Fitting a nanobody to a mixed surface on lipoyl synthase

How do you cover a greasy patch of protein when charged groups sit all around it? That is the problem posed by this site on bacterial lipoyl synthase. A strand and a helix offer leucines and valines, while glutamates, an arginine and a histidine lie in and around the same surface. Covering nonpolar groups is generally favorable, but taking water away from a charge is costly unless the binder supplies a partner.

The target sequence is: MRRDNPGTKLEVLVPDFEGNWEALQLVLDERPDVLNHNTETVPRLYRRVRNRADYARSLELLRRAGEYRDRCHPAMFTKSGIMLGLGESLEEVRQALRDVREQGTDILTVGQYMRPTMKHLPVERYWSPEEFEGLRQEALSLGYRFVEAGPLVRSPYHAGRHRAGAEGACGHHS

The starting binder is a nanobody of 114 residues: QVQLQESGGGLVQAGGSLRLSCAASGSTSNIDYMGWYRQAPGKQREFVAISVGDIDAYAGSVKGRFTISRDNAKNTVYLQMNSLEPEDTAVYYCNVDVNNEDYWGQGTQVTVSA

In silico complex, binder last:
Amino acid sequence: MRRDNPGTKLEVLVPDFEGNWEALQLVLDERPDVLNHNTETVPRLYRRVRNRADYARSLELLRRAGEYRDRCHPAMFTKSGIMLGLGESLEEVRQALRDVREQGTDILTVGQYMRPTMKHLPVERYWSPEEFEGLRQEALSLGYRFVEAGPLVRSPYHAGRHRAGAEGACGHHS
Amino acid sequence: QVQLQESGGGLVQAGGSLRLSCAASGSTSNIDYMGWYRQAPGKQREFVAISVGDIDAYAGSVKGRFTISRDNAKNTVYLQMNSLEPEDTAVYYCNVDVNNEDYWGQGTQVTVSA
Repeated sequence: MRRDNPGTKLEVLVPDFEGNWEALQLVLDERPDVLNHNTETVPRLYRRVRNRADYARSLELLRRAGEYRDRCHPAMFTKSGIMLGLGESLEEVRQALRDVREQGTDILTVGQYMRPTMKHLPVERYWSPEEFEGLRQEALSLGYRFVEAGPLVRSPYHAGRHRAGAEGACGHHS
Repeated sequence: QVQLQESGGGLVQAGGSLRLSCAASGSTSNIDYMGWYRQAPGKQREFVAISVGDIDAYAGSVKGRFTISRDNAKNTVYLQMNSLEPEDTAVYYCNVDVNNEDYWGQGTQVTVSA
């Protein structure tokens, strides 16, 4: 499949496809400007928060998207997000930031978990604006190109502000 | 709260067609993606198809035979399944992401006889 709108900025949010990397490749072949897959939380909390998800699978998705970017579409950014306040420690957050960065992820968002309904997990704590700013600076030092961290960071759309250079050498195939 | 209701499953002979539907109700104001997974007895759940933005993607085993589509006015996603094979026999699950929250349907049985 081919993109019909080459001048339009496109960010896509994807699930982990249950590990079907051919499906990921089909999305990447449409040449999005940003490939977004949220990590959501630290590995210890996955069983409680996201029992159908897999932390290692999310990291592998980000790695594969980054390898595609580097080979075929250098102007593409990869993006992930983490929500705080589910009972994680600061060191667990720092480790997740390193893990996600090691996959080549360009854009990071860190926000405050807010309880959607009484059926969802309670908020265990609210992180302070100063704590978010510290994580923002630490993430930048790890090599993320763009970081948004704060209690109100939820779903900002910033694809146009993160655009990079020319297309890679890879051909377009469906 | 979002509830998903799948329908359209059933028994069909090989080579036949079925159309699955999944209607989302409740707080559906920002759907990020809609998709289909399936699980055969004794196997792990596997990806079938997804609609994200203006992109449709398929598992290799169904590409060319299955088509995903959406009716945004009804918050409904469809899976048109043509040229069905016995290996397509499974419970099919709808999956919808609304505001970064995953929702799953109860599943609908598809049985393809030889």

Residues are numbered sequentially along each chain, with no antibody numbering scheme. Every structure and outcome here is a computed prediction, untested by experiment.

In the starting model, the binder's D32 and Y33, in CDR1, lie against target L13, and Y33 also reaches P15. In CDR2, I50 meets target P15 and F17, while I55 and A57 rest on the helix carrying L26, V27 and E30. Framework F47 covers target F17, N20 and A23, and CDR3 reaches target N38, R50 and P116. We compare each mutant with the parent, meaning the best design so far.

We begin with Y33F+I50G, in CDR1 and CDR2, and the result is a large predicted loss. In the parent, both side chains touch target P15, with Y33 extending to L13 and I50 to F17. The mutant cannot be placed on the target with confidence. One substitution removes a hydroxyl and the other a whole hydrophobic side chain. A gap over P15 and F17 is a plausible cause, but we cannot separate the two effects.

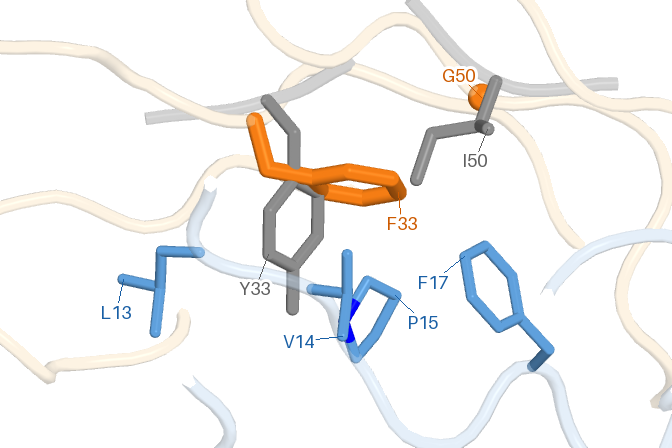
Y33F+I50G beside target L13, V14, P15 and F17, with old side chains in gray, new ones in orange and target residues in blue. Throughout, dashed lines are the polar contacts of just the one model drawn; a bond that most other predictions lack is treated as absent in the text.

I55H, in CDR2, is expected to be a much weaker binder. The isoleucine lies against V27 and E30 of the target helix, and with histidine there is no reliable pose to inspect. Perhaps a broad imidazole ring fits poorly where a compact, branched side chain sits. We keep the starting parent.

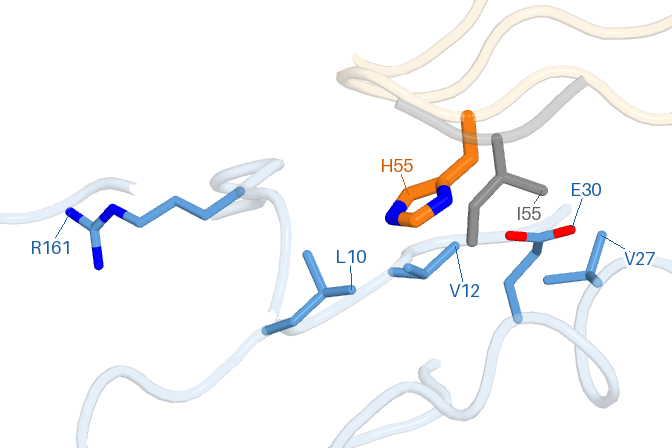
I55H with target L10, V12, V27, E30 and R161.

Y33P is expected to reduce affinity sharply. The tyrosine covers target L13 and P15, whereas the proline mutant has no dependable placement. Proline gives up the aromatic surface, removes a backbone NH and restricts the shape of CDR1. Any of these could contribute, but here the loss does belong to position 33 alone.

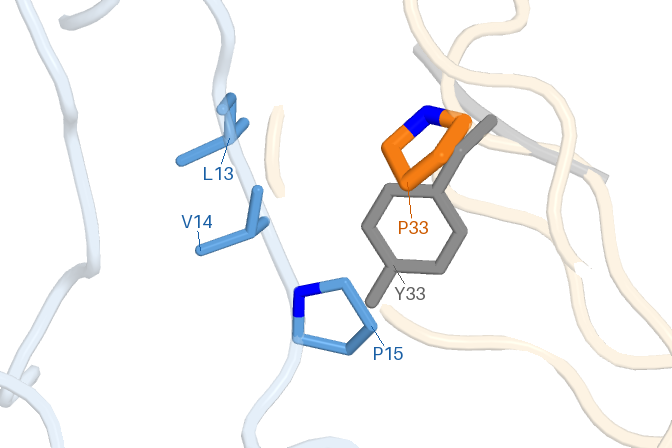
Y33P next to target L13, V14 and P15.

G53T+D54G, in CDR2, brings a predicted gain. Neither original residue has a steady contact with the target. Now T53 brushes target M1, L10, E11 and V12, and G54 grazes M1, while a salt bridge between binder D102 and target R50 disappears. The threonine may add a little useful surface, or the loop may benefit from shedding a charge and moving its glycine. The pair is carried forward together as the new parent.

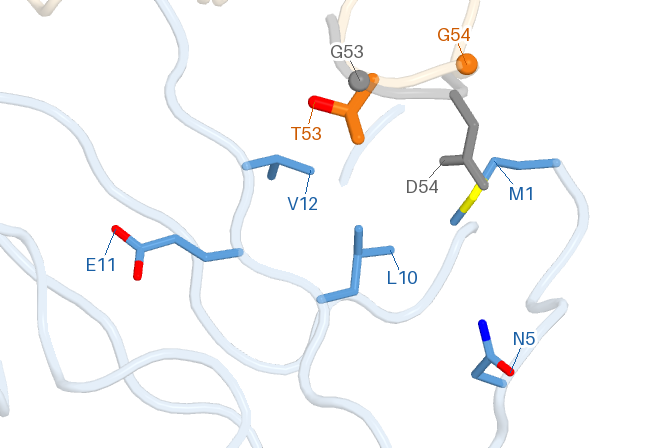
G53T+D54G with target M1, N5, L10, E11 and V12.

Y58P+D97G, in CDR2 and CDR3, is a poorer predicted binder. Y58 lightly touches target A23 and L26, and proline retains only L26. Glycine at 97 gives up a faint contact with target L13. Elsewhere, binder G54 gains a backbone hydrogen bond to target R3, and I55 trades V27 for L10 and V12. Binder Y33 loses L13, and Y37 loses E18. The new contacts apparently fail to repay the old ones, though we cannot say which substitution is responsible.

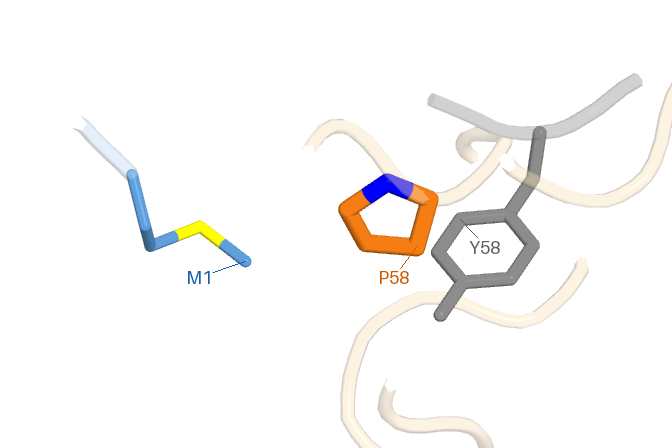
Y58P with target M1.

D32N, in CDR1, is expected to enhance affinity. Aspartate and asparagine both lie against target L13, so the contacts show no reason for the difference. The two are nearly the same shape, and one reasonable inference is that a neutral amide is cheaper than a carboxylate to hold against a leucine. N32 joins the parent.

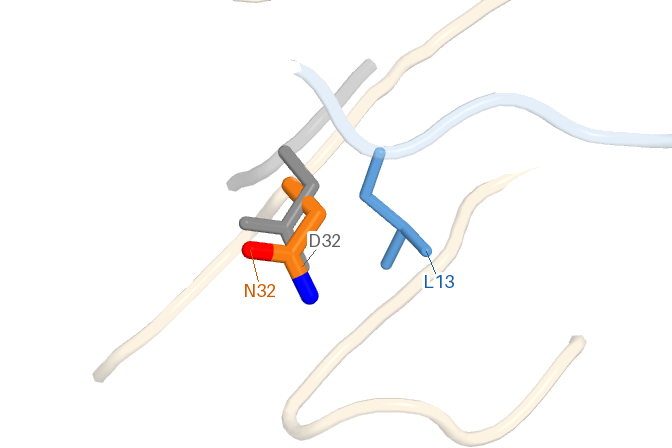
D32N beside target L13.

With N99W, in CDR3, we get a predicted loss. The asparagine just reaches target R154, and the much larger tryptophan only skims R154 and S155. Meanwhile binder A57 loses its packing against target A23. The indole seems to find no snug site and may disturb the fit elsewhere, so we keep N99.

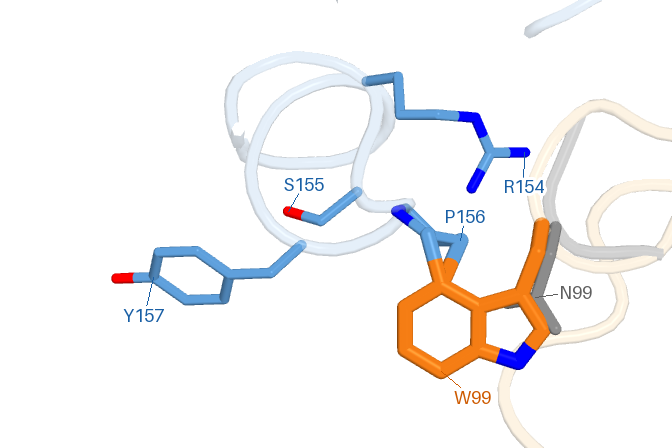
N99W with target R154, S155, P156 and Y157.

E101F, also in CDR3, leaves predicted affinity about the same. The glutamate makes glancing contact with target P116 and H120, while phenylalanine settles against Y113 and P116. A ring suits those neighbors chemically, yet the closer packing brings no clear benefit. The parent retains E101.

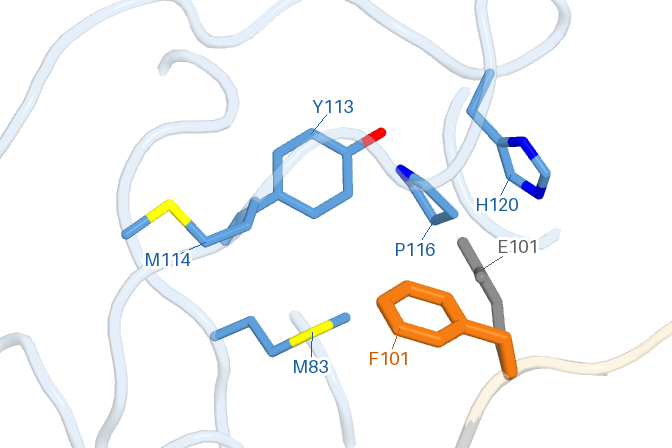
E101F among target M83, Y113, M114, P116 and H120.

D97N, in CDR3, is expected to be a stronger binder. Both residues only brush target L13, and a hydrogen bond from binder N100 to target N38 is lost, so the contacts do not account for the gain. As at position 32, however, an acid near L13 becomes an amide, which suggests that this area prefers a neutral neighbor. This mutant becomes the parent.

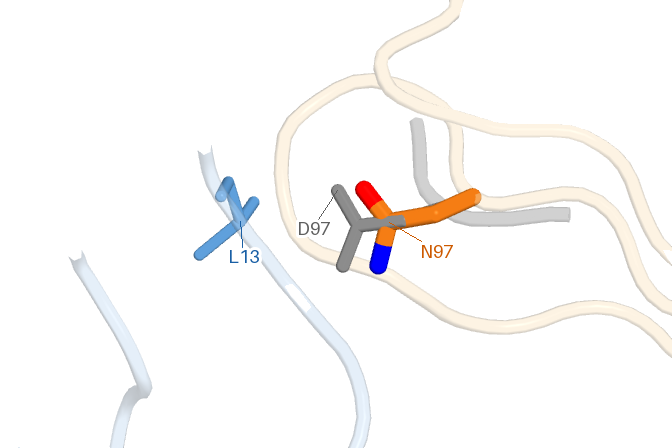
D97N beside target L13.

For I55E, in CDR2, the predicted loss is large. The isoleucine still rests on target V27 and E30, and the glutamate mutant yields no trustworthy pose. In the same spot, a carboxylate would face both a nonpolar valine and another negative charge. Desolvation and repulsion are therefore likely explanations.

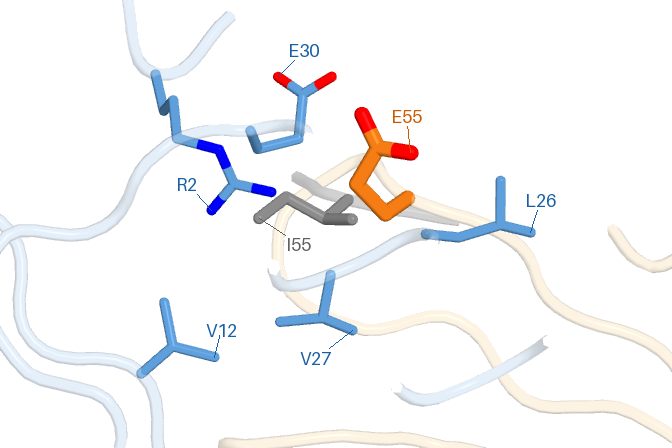
I55E with target R2, V12, L26, V27 and E30.

Y33G+E101V, in CDR1 and CDR3, is a far poorer predicted binder. In this parent, Y33 spans target L13, V14 and P15, and E101 packs against target H120 and hydrogen bonds to it. Glycine has no side chain to cover that stretch, valine cannot make the side-chain hydrogen bond, and the mutant's position is uncertain. The earlier proline result makes position 33 a suspect, but E101V may share the cost.

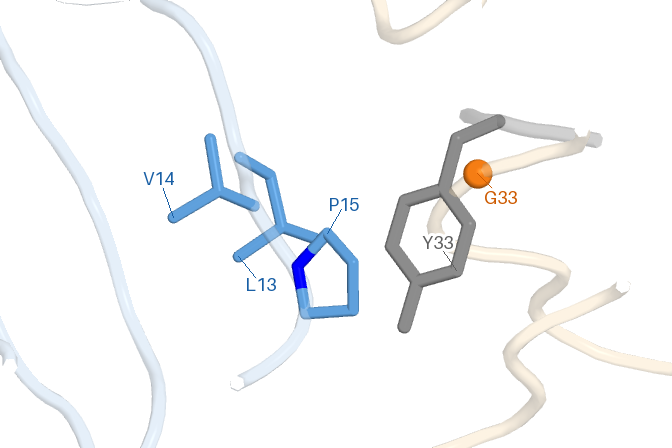
Y33G next to target L13, V14 and P15.

Y33R+Y58G, in CDR1 and CDR2, is expected to reduce affinity greatly. The arginine keeps contact with target P15 and hydrogen bonds to the backbone of L13, but loses the tyrosine's packing on L13 and V14. Glycine at 58 still lightly touches target A23 and L26. A flexible, charged chain may be a poor replacement for a ring on this nonpolar stretch, although removing Y58 could also matter.

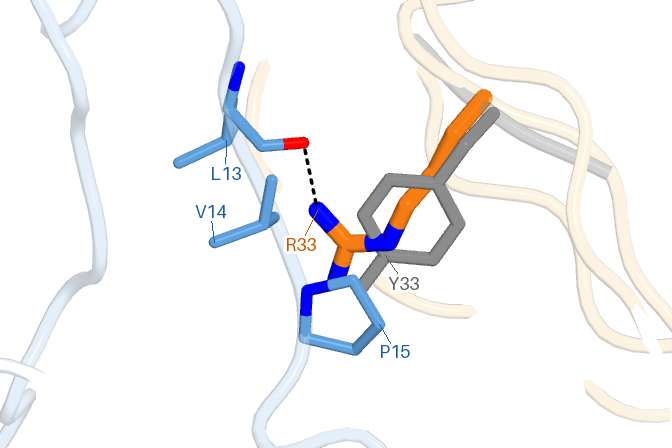
Y33R next to target L13, V14 and P15.

V52L, in CDR2, produces no clear predicted change. Valine packs against target V12, and the longer leucine reaches V14 and V27 as well. There appears to be room for either hydrophobic side chain, with no evident reward for the extra reach. V52 stays in the parent.

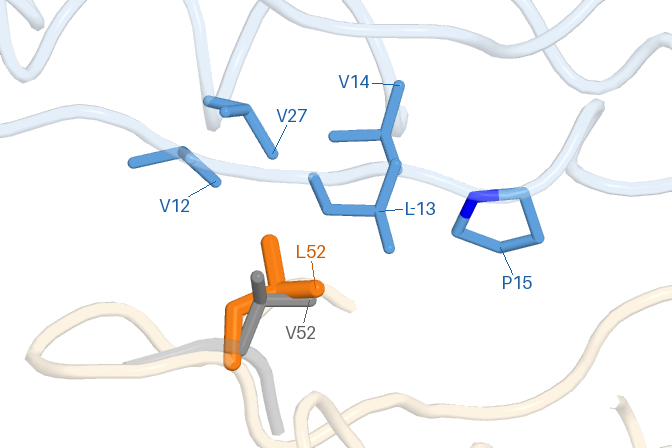
V52L among target V12, L13, V14, P15 and V27.

Y58G+A59D, both in CDR2, gives a large predicted loss. The binder shifts on the target. Position 58 loses its light contact with target A23, and position 59 moves from grazing N20 to grazing L26. Binder A57 leaves A23 and L26, while I55 slips from V27 toward L10 and V12. CDR2 thus gives up much of its hold on the helix, which probably explains the loss. The missing ring, the added acid or both could drive that movement.

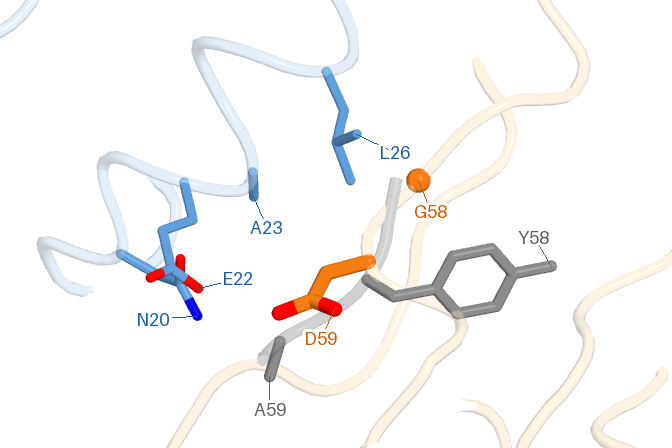
Y58G+A59D with target N20, E22, A23 and L26, showing the old binder laid onto the new pose.

I55T, in CDR2, is expected to leave affinity essentially unchanged. Threonine keeps the isoleucine's contacts with target V27 and E30, and binder V52 now reaches V27 too. Like isoleucine, threonine is uncharged and branches at its beta carbon. Set beside histidine and glutamate, this suggests that the position tolerates some polarity if the side chain is compact and neutral. The parent keeps I55.

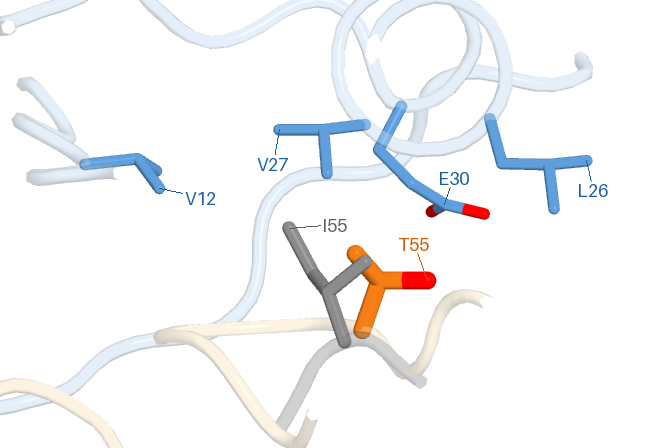
I55T with target V12, L26, V27 and E30.

The best design overall is therefore D32N+G53T+D54G+D97N. It is a much better predicted binder than the starting nanobody, and its interface is modelled with confidence.

Its sequence is: QVQLQESGGGLVQAGGSLRLSCAASGSTSNINYMGWYRQAPGKQREFVAISVTGIDAYAGSVKGRFTISRDNAKNTVYLQMNSLEPEDTAVYYCNVNVNNEDYWGQGTQVTVSA

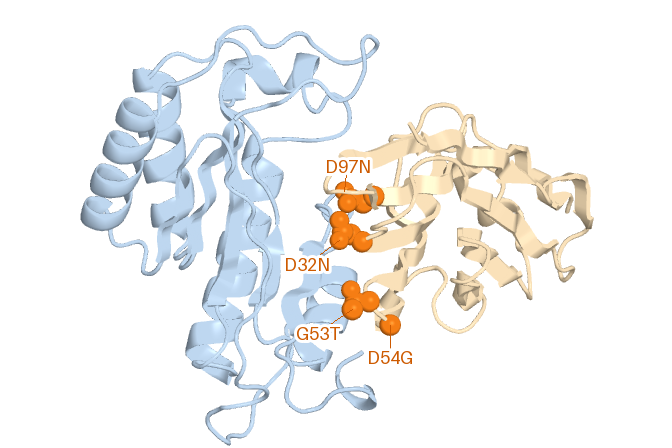
The whole final complex, with the target in pale blue, the binder in pale orange and side chains that differ from the start as orange spheres.

So what does this target want? The predictions favor a nonpolar core, with the binder's aromatic Y33 over target L13, V14 and P15, I50 against P15 and F17, and F47 over F17, N20 and A23. Valine or leucine serves at binder position 52, against target V12. The target helix is best met by a compact, uncharged residue at 55, either isoleucine or threonine, with A57 seated on A23 and L26. Near target L13, the predictions prefer asparagine to aspartate at both 32 and 97, and they favor T53 and G54 as a pair.

Around this core, the final model has binder R45 forming a salt bridge with target E18 and a hydrogen bond to the backbone of R52, despite the nearby like charge. Binder Y37 and W104 rest on E18 and R52 respectively, and E101 hydrogen bonds to target H120. Of these positions only 101 is varied, and it accepts phenylalanine in an earlier parent.

The predictions argue against histidine or glutamate at 55, tryptophan at 99 and proline at 33. Every mutant that replaces Y33 or Y58 fares worse, although Y58, like I50, is never changed alone. Extra contacts do not reliably help. What the predictions favor is keeping the target's strand and helix covered, with neutral side chains next to its exposed L13.